The target was a cytochrome c-type biogenesis protein H Ig-like domain-containing protein from Betaproteobacteria.

Target sequence: MRGSDKAAANAAVTGTVALGALAGKAPAPRDTVFIFARAVQGPRMPLAVLKRQGRDLPVTFTLDDTLALSPANRLSAHSEVMLEARISPGGTAMPHAGDLFGQAGPVALGSSDVWIVIDRTAP

Starting minibinder sequence: MSEERIQRLIKELKEFYLRNSHKYDTDDIFLAMFSRAENIFPDDGSKEDLKRIFDELWKYIEKEEEKLQ

A model of the two together, with the target as the first chain:
């Protein structure tokens, strides 16, 4: 019975977002953390988007089709995806120089224990 | 949210995309549109309204990017 409830889990990616080496930079507790997937190739629009706060880090996530905003642009339509976590102090998600982010991938759908390490700054 | 406000937001987000598409990648703009729309819907929390808005935007952006090919 739990196996059939888990069929949708193969269309998901689970993992953890954590802070890495940031050379004296850190997110504020109320900064927004966007966690999202995009296609390895093809359209650049995000497939699934999740929000957390800086105080939540390190934080677990599950990205799946319930987080898709368009049925035509879903995580489950891809065998592999790229993942990103981005810190947005204003919550606007527009990139600014110095914003913190990290990437992981390509990862296969159904992957678990994926780590996205926030260890880069936007140019 | 009223239908009138939904259509106004869609128009504003399309204009936002057009203003920024030359400077930022589409995934960056999409995340900003998502955050902008969520700030307007904090009390409503209607996923259905957001899905309608972003389905319309996705179709619009897909067409605009085809024109650039």
């Amino acid at each position: 019975m739990r196996g059939s409830d888990k069929a949708a889990a193969n269309a998901a990616v689970t993992g953890t977002v954590a802070l890495g080496a940031l050379a004296g930079k850190a997110p504020a507790p109320r900064d927004t953390v966007f966690i999202f997937a995009r296609a390895v190739q093809g359209p650049r629009m995000p497939l699934a988007v999740l929000k957390r706060q800086g105080r939540d880090l390190p934080v677990t996530f599950t990205l799946d089709d319930t987080l898709a905003l368009s049925p035509a642009n879903r995580l489950s339509a891809h065998s592999e995806v790229m993942l990103e976590a981005r810190i947005s102090p204003g919550g606007t998600a527009m990139p600014h120089a110095g914003d913190l982010f990290g990437q992981a991938g390509p990862v296969a759908l159904g992957s678990s224990d994926v780590w996205i390490v926030i260890d880069r700054t936007a140019p | 949210m009223s239908e009138e406000r939904i259509q106004r937001l869609i128009k504003e987000l399309k204009e936002f995309y057009l203003r920024n598409s030359h400077k930022y990648d589409t995934d960056d703009i999409f995340l900003a549109m998502f955050s902008r729309a969520e700030n307007i819907f904090p009390d409503d929390g209607s996923k259905e309204d957001l899905k309608r808005i972003f389905d319309e935007l996705w179709k619009y952006i897909e067409k605009e990017e085809e024109k650039l090919q």

All structures and binding effects described here were computed, and none was measured.

Trial 1 made the change N20D in the starting design, which served as the first parent, meaning the best design so far. N20, in the binder's first helix, lay against target M94. The variant was predicted to bind more weakly and was dropped. D20 could not be placed reliably, but a negative charge may have been harder to accommodate beside methionine than a neutral amide.

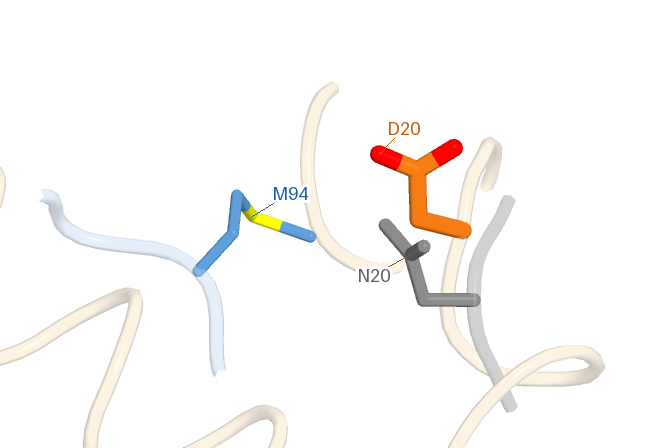
N20D near target M94, with the old side chain in gray, the new one in orange and the target in blue. Only one of the repeated predictions is pictured each time, with dashes for its possible hydrogen bonds; only those that persist from model to model count as bonds in the text.

Trial 2 tested F30Y in the binder's second helix, where F30 rested on target M45 and P46. The result was a predicted gain, and this design became the parent. Y30 kept those contacts and also reached target R44. Binder F54 picked up target M45 and binder W58 picked up target P43, while binder D25 lost its salt bridge to target R44 and binder D27 left target P46. Tyrosine probably suited the spot because it preserved the ring while offering a polar tip near the arginine.

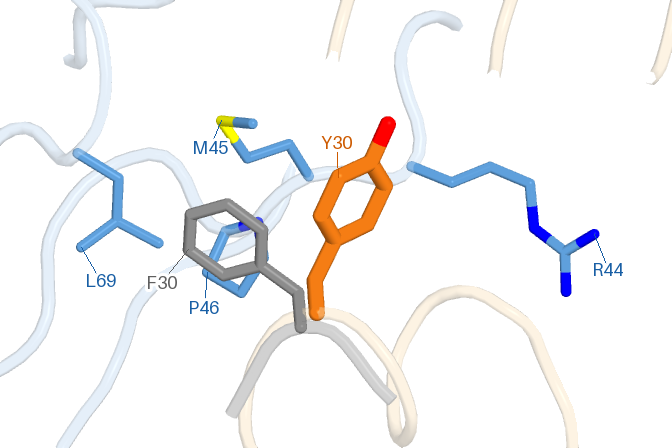
F30Y with target R44, M45, P46 and L69.

Trial 3 changed the next binder residue with L31I. The leucine sat in a hydrophobic patch formed by target F34, F36, V49 and A93. A large predicted loss followed, so the parent stayed. No reliable placement emerged for I31. Isoleucine matches leucine in size but branches closer to the backbone, which suggested that shape mattered here.

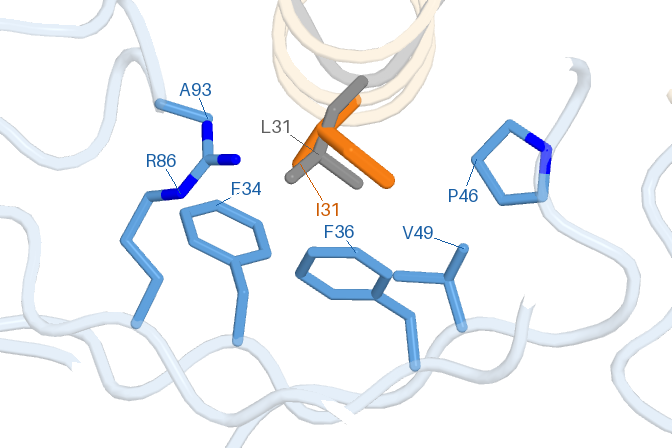
L31I with target F34, F36, P46, V49, R86 and A93.

Trial 4, L31F, replaced the same leucine, in the same patch, with an aromatic ring. This design was predicted to bind far more weakly, and L31 was retained. The position of F31 was uncertain, though a broad, rigid ring may have fitted poorly where leucine had nestled. Hydrophobicity alone did not seem to be enough.

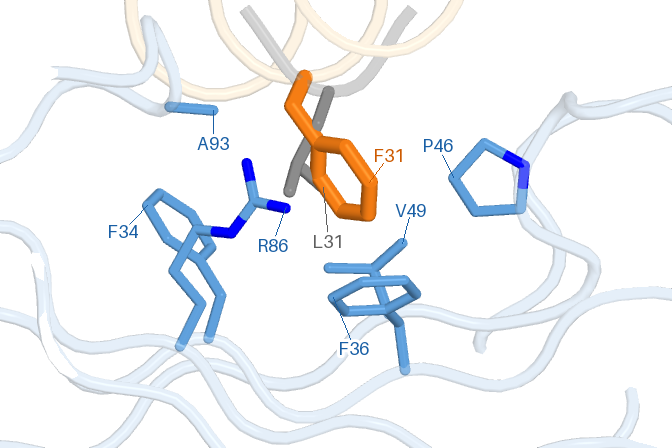
L31F with target F34, F36, P46, V49, R86 and A93.

Trial 5 combined D28S+W58F. In the binder's second helix, D28 formed a salt bridge with target R86 and touched target P95; in its third, W58 lay across target P43, M45, A72 and N73. The pair was predicted to bind more tightly and was carried forward. S28 hydrogen-bonded to target R86 and stayed against P95, while F58 kept the tryptophan's partners. Binder S35 lost contact with target T92. Smaller side chains apparently sufficed at both sites, but neither change could be credited separately.

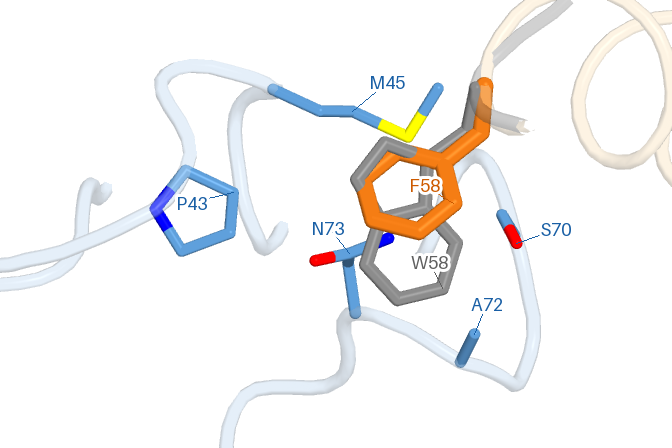
W58F with target P43, M45, S70, A72 and N73.

Trial 6 introduced F34V in the second helix, where binder F34 leaned on target V49 and L69. Predicted binding weakened, and the change was discarded. V34 reached only target L69. Elsewhere, binder D27 gained contacts with target R38 and binder L31 traded target P46 for target F34, while binder N20 and Y24 came away from target M94. Valine was probably too short to span the surface that the ring had covered.

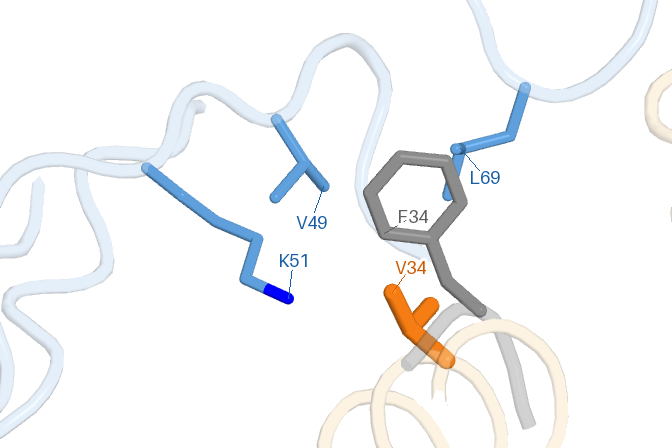
Binder F34V with target V49, K51 and L69.

Trial 7 made A32E, also in the second helix, at an alanine that touched target M94. With a predicted gain, the variant took over as parent. E32 lay against target T92 and M94 and formed hydrogen bonds to T92 and the backbone of target A93. Binder D27 also gained a salt bridge to target R86, though it came near the like charge of target E84. Glutamate's length likely let it reach polar groups that alanine could not, while its carbon stem preserved the packing.

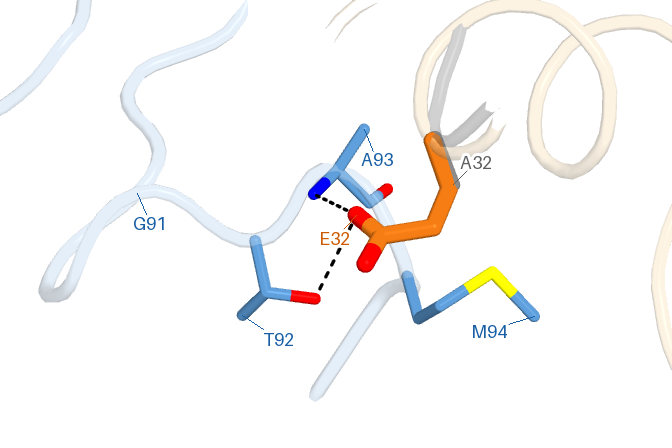
A32E with target G91, T92, A93 and M94.

Trial 8 tested D55T in the third helix, where binder D55 hydrogen-bonded to target S70. The predicted loss was large, and the parent was kept. T55 only grazed target L69, S70 and P71. Other contacts shifted too: some formed, but binder N20, L31 and F54 lost target M94, P46 and M45, respectively. In this parent, the missing hydrogen bond and the wider rearrangement may both have contributed.

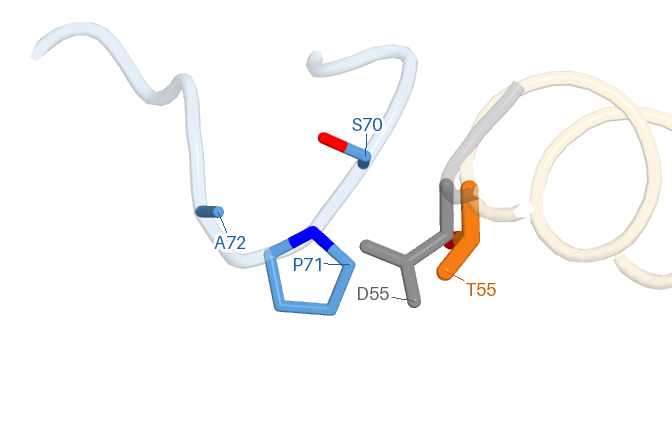
D55T with target S70, P71 and A72.

Trial 9 paired D27T+K51H. Binder D27, in the second helix, made salt bridges with target R38 and R86 but sat close to target E84. Binder K51, in the third, only brushed target A68, L69 and P71. Together the changes gave a predicted gain and a new parent. T27 settled against target F36 and P46 and hydrogen-bonded to the backbone of target R44. H51 bonded to the backbone of target A68 and rested on target P71. Relief of charge repulsion, closer packing or the backbone bonds could have helped, and each change's share remained unknown.

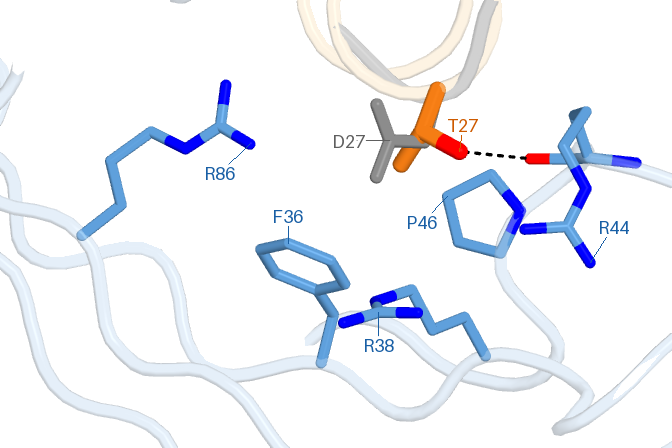
D27T with target F36, R38, R44, P46 and R86.

Trial 10 made S35V in the second helix, at a serine in marginal contact with target F34, K51 and G91. Predicted binding was essentially unchanged, so S35 stayed. V35 packed against target F34, but this added hydrophobic contact apparently offered little net benefit.

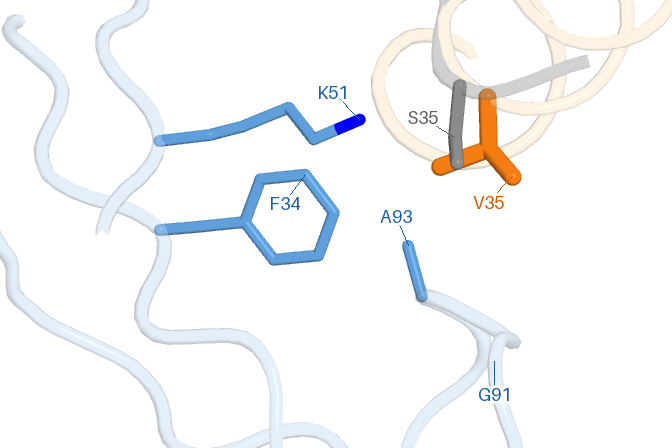
S35V with target F34, K51, G91 and A93.

Trial 11 applied D55T to the current parent, in which binder D55 still hydrogen-bonded to target S70. The variant was predicted to bind about as tightly as the parent and was not adopted. Unlike in trial 8, T55 kept the bond to target S70. That difference suggested that the bond mattered more than the charge, and that threonine's ability to supply it depended on the surrounding design.

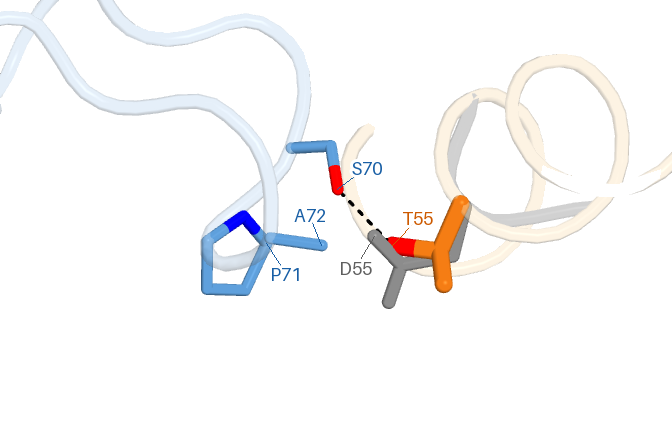
D55T beside target S70, P71 and A72.

Trial 12 tested E12A+D55T. Binder E12, in the first helix, had no lasting contact with the target, while D55 had its bond to target S70. Neither a gain nor a loss was predicted, and the parent stood. A12 also stayed off the interface and T55 maintained the bond, which probably explained the lack of effect.

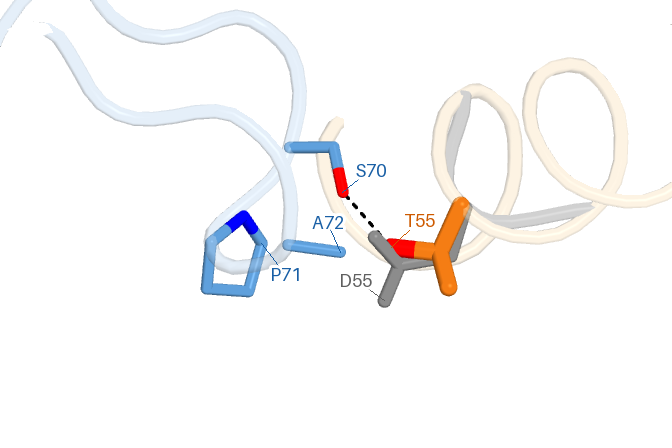
The D55T change of trial 12, with target S70, P71 and A72.

Trial 13, R8A+D55T, replaced the same partner of target S70 along with binder R8, another first-helix residue without a stable target contact. The prediction was about level with the parent, which remained in place. A8 did not engage the target, and T55 again bonded to target S70. The charge at binder position 8 thus seemed to matter little.

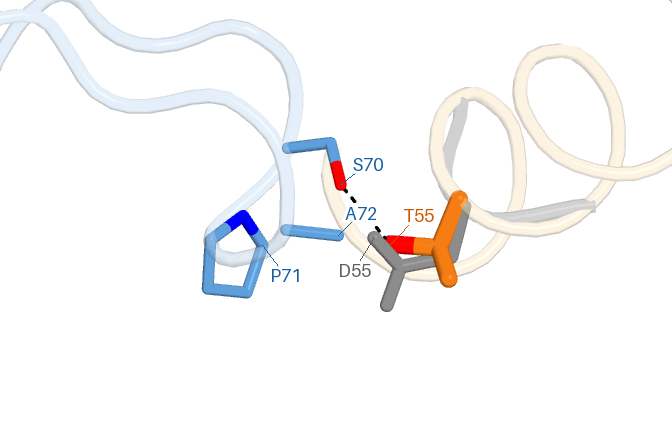
The D55T change of trial 13, with target S70, P71 and A72.

Trial 14 combined E15N+D25S. Binder E15, in the first helix, had no consistent partner on the target, and D25, in the following loop, only skimmed target P95. Predicted binding held steady, and neither change was kept. Neither new residue made a lasting contact, and binder S28 lost its contact with target P95. Both acidic side chains were probably dispensable in this parent.

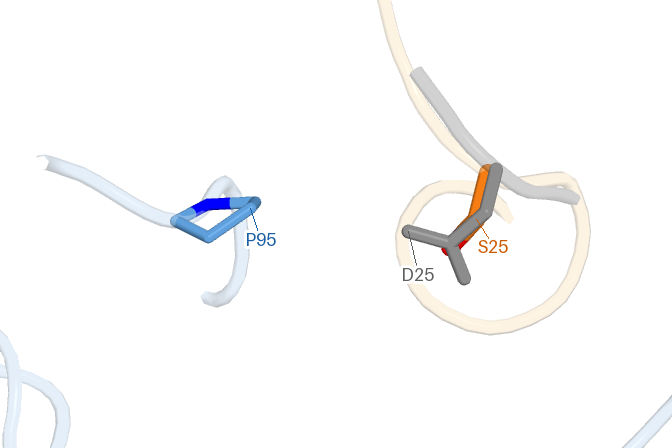
D25S with target P95.

Trial 15 made F16M in the first helix, where binder F16 lay on target M94. No clear difference in binding was predicted, so F16 stayed. M16 did not keep hold of the target, but binder I29 came into contact with target M94 and may have compensated.

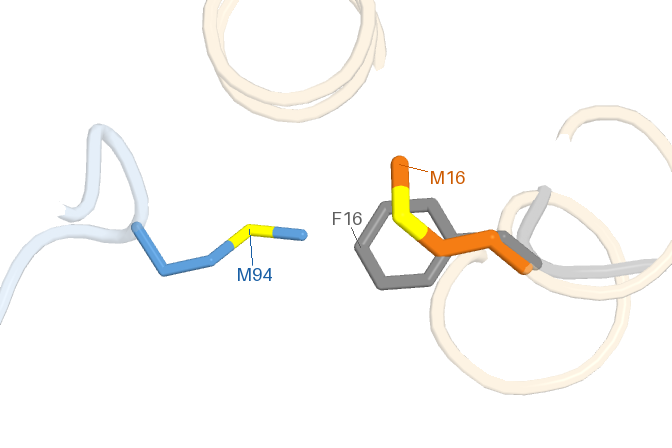
F16M with target M94.

Trial 16 changed second-helix neighbors with L31F+E32F. Binder L31 sat against target F36, P46 and V49, while E32 touched target T92 and M94 and hydrogen-bonded to T92 and the A93 backbone. The design was predicted to bind far more weakly and was set aside. F31 kept the leucine's contacts and added target F34 and R86, but F32 retained only target M94, which binder N20 no longer touched. Crowding at position 31 would agree with trial 4, and the lost hydrogen bonds may also have cost something, though this trial did not separate the effects.

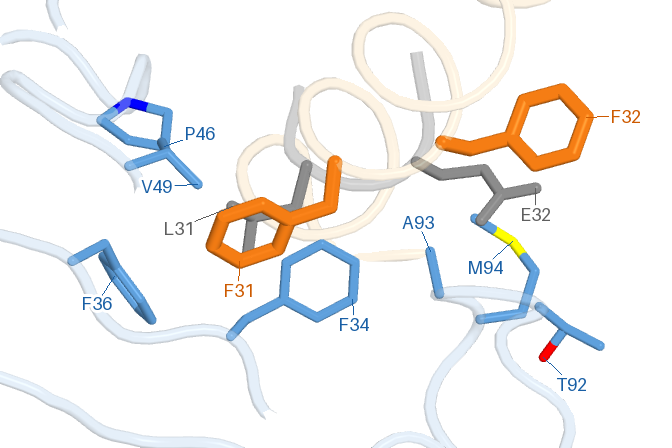
L31F+E32F with target F34, F36, P46, V49, T92, A93 and M94.

The best design overall was the parent from trial 9, carrying D27T+D28S+F30Y+A32E+K51H+W58F. It was predicted to bind far more tightly than the starting design, and its interface was modelled with confidence.

Final sequence: MSEERIQRLIKELKEFYLRNSHKYDTTSIYLEMFSRAENIFPDDGSKEDLHRIFDELFKYIEKEEEKLQ

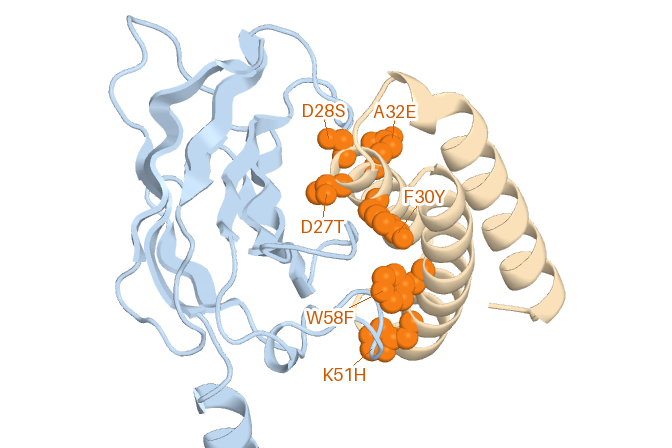
The final complex, with the target in pale blue, the binder in pale orange and the side chains that differ from the start as orange spheres.

Against this target, the predictions favored a hydrophobic center on the binder's second helix: tyrosine at 30 against target R44, M45 and P46, leucine at 31 against target F36, P46 and V49, and phenylalanine at 34 spanning target V49 and L69. On the third helix, the rings of binder F54 and F58 added cover over target M45, while binder F16, N20 and Y24 gathered around target M94.

Around that center, the predictions favored hydrogen-bonding side chains: glutamate at binder position 32 for target T92 and A93, and a residue at 55 that held its bond to target S70. Binder T27, S28 and H51 fitted the same pattern, although they, like F58, were tested only in paired changes. The changes tried at binder positions 8, 12, 15, 16, 25 and 35 made little predicted difference. The predictions argued against aspartate at 20, isoleucine or phenylalanine at 31, and shortening the side chain at 34 to valine.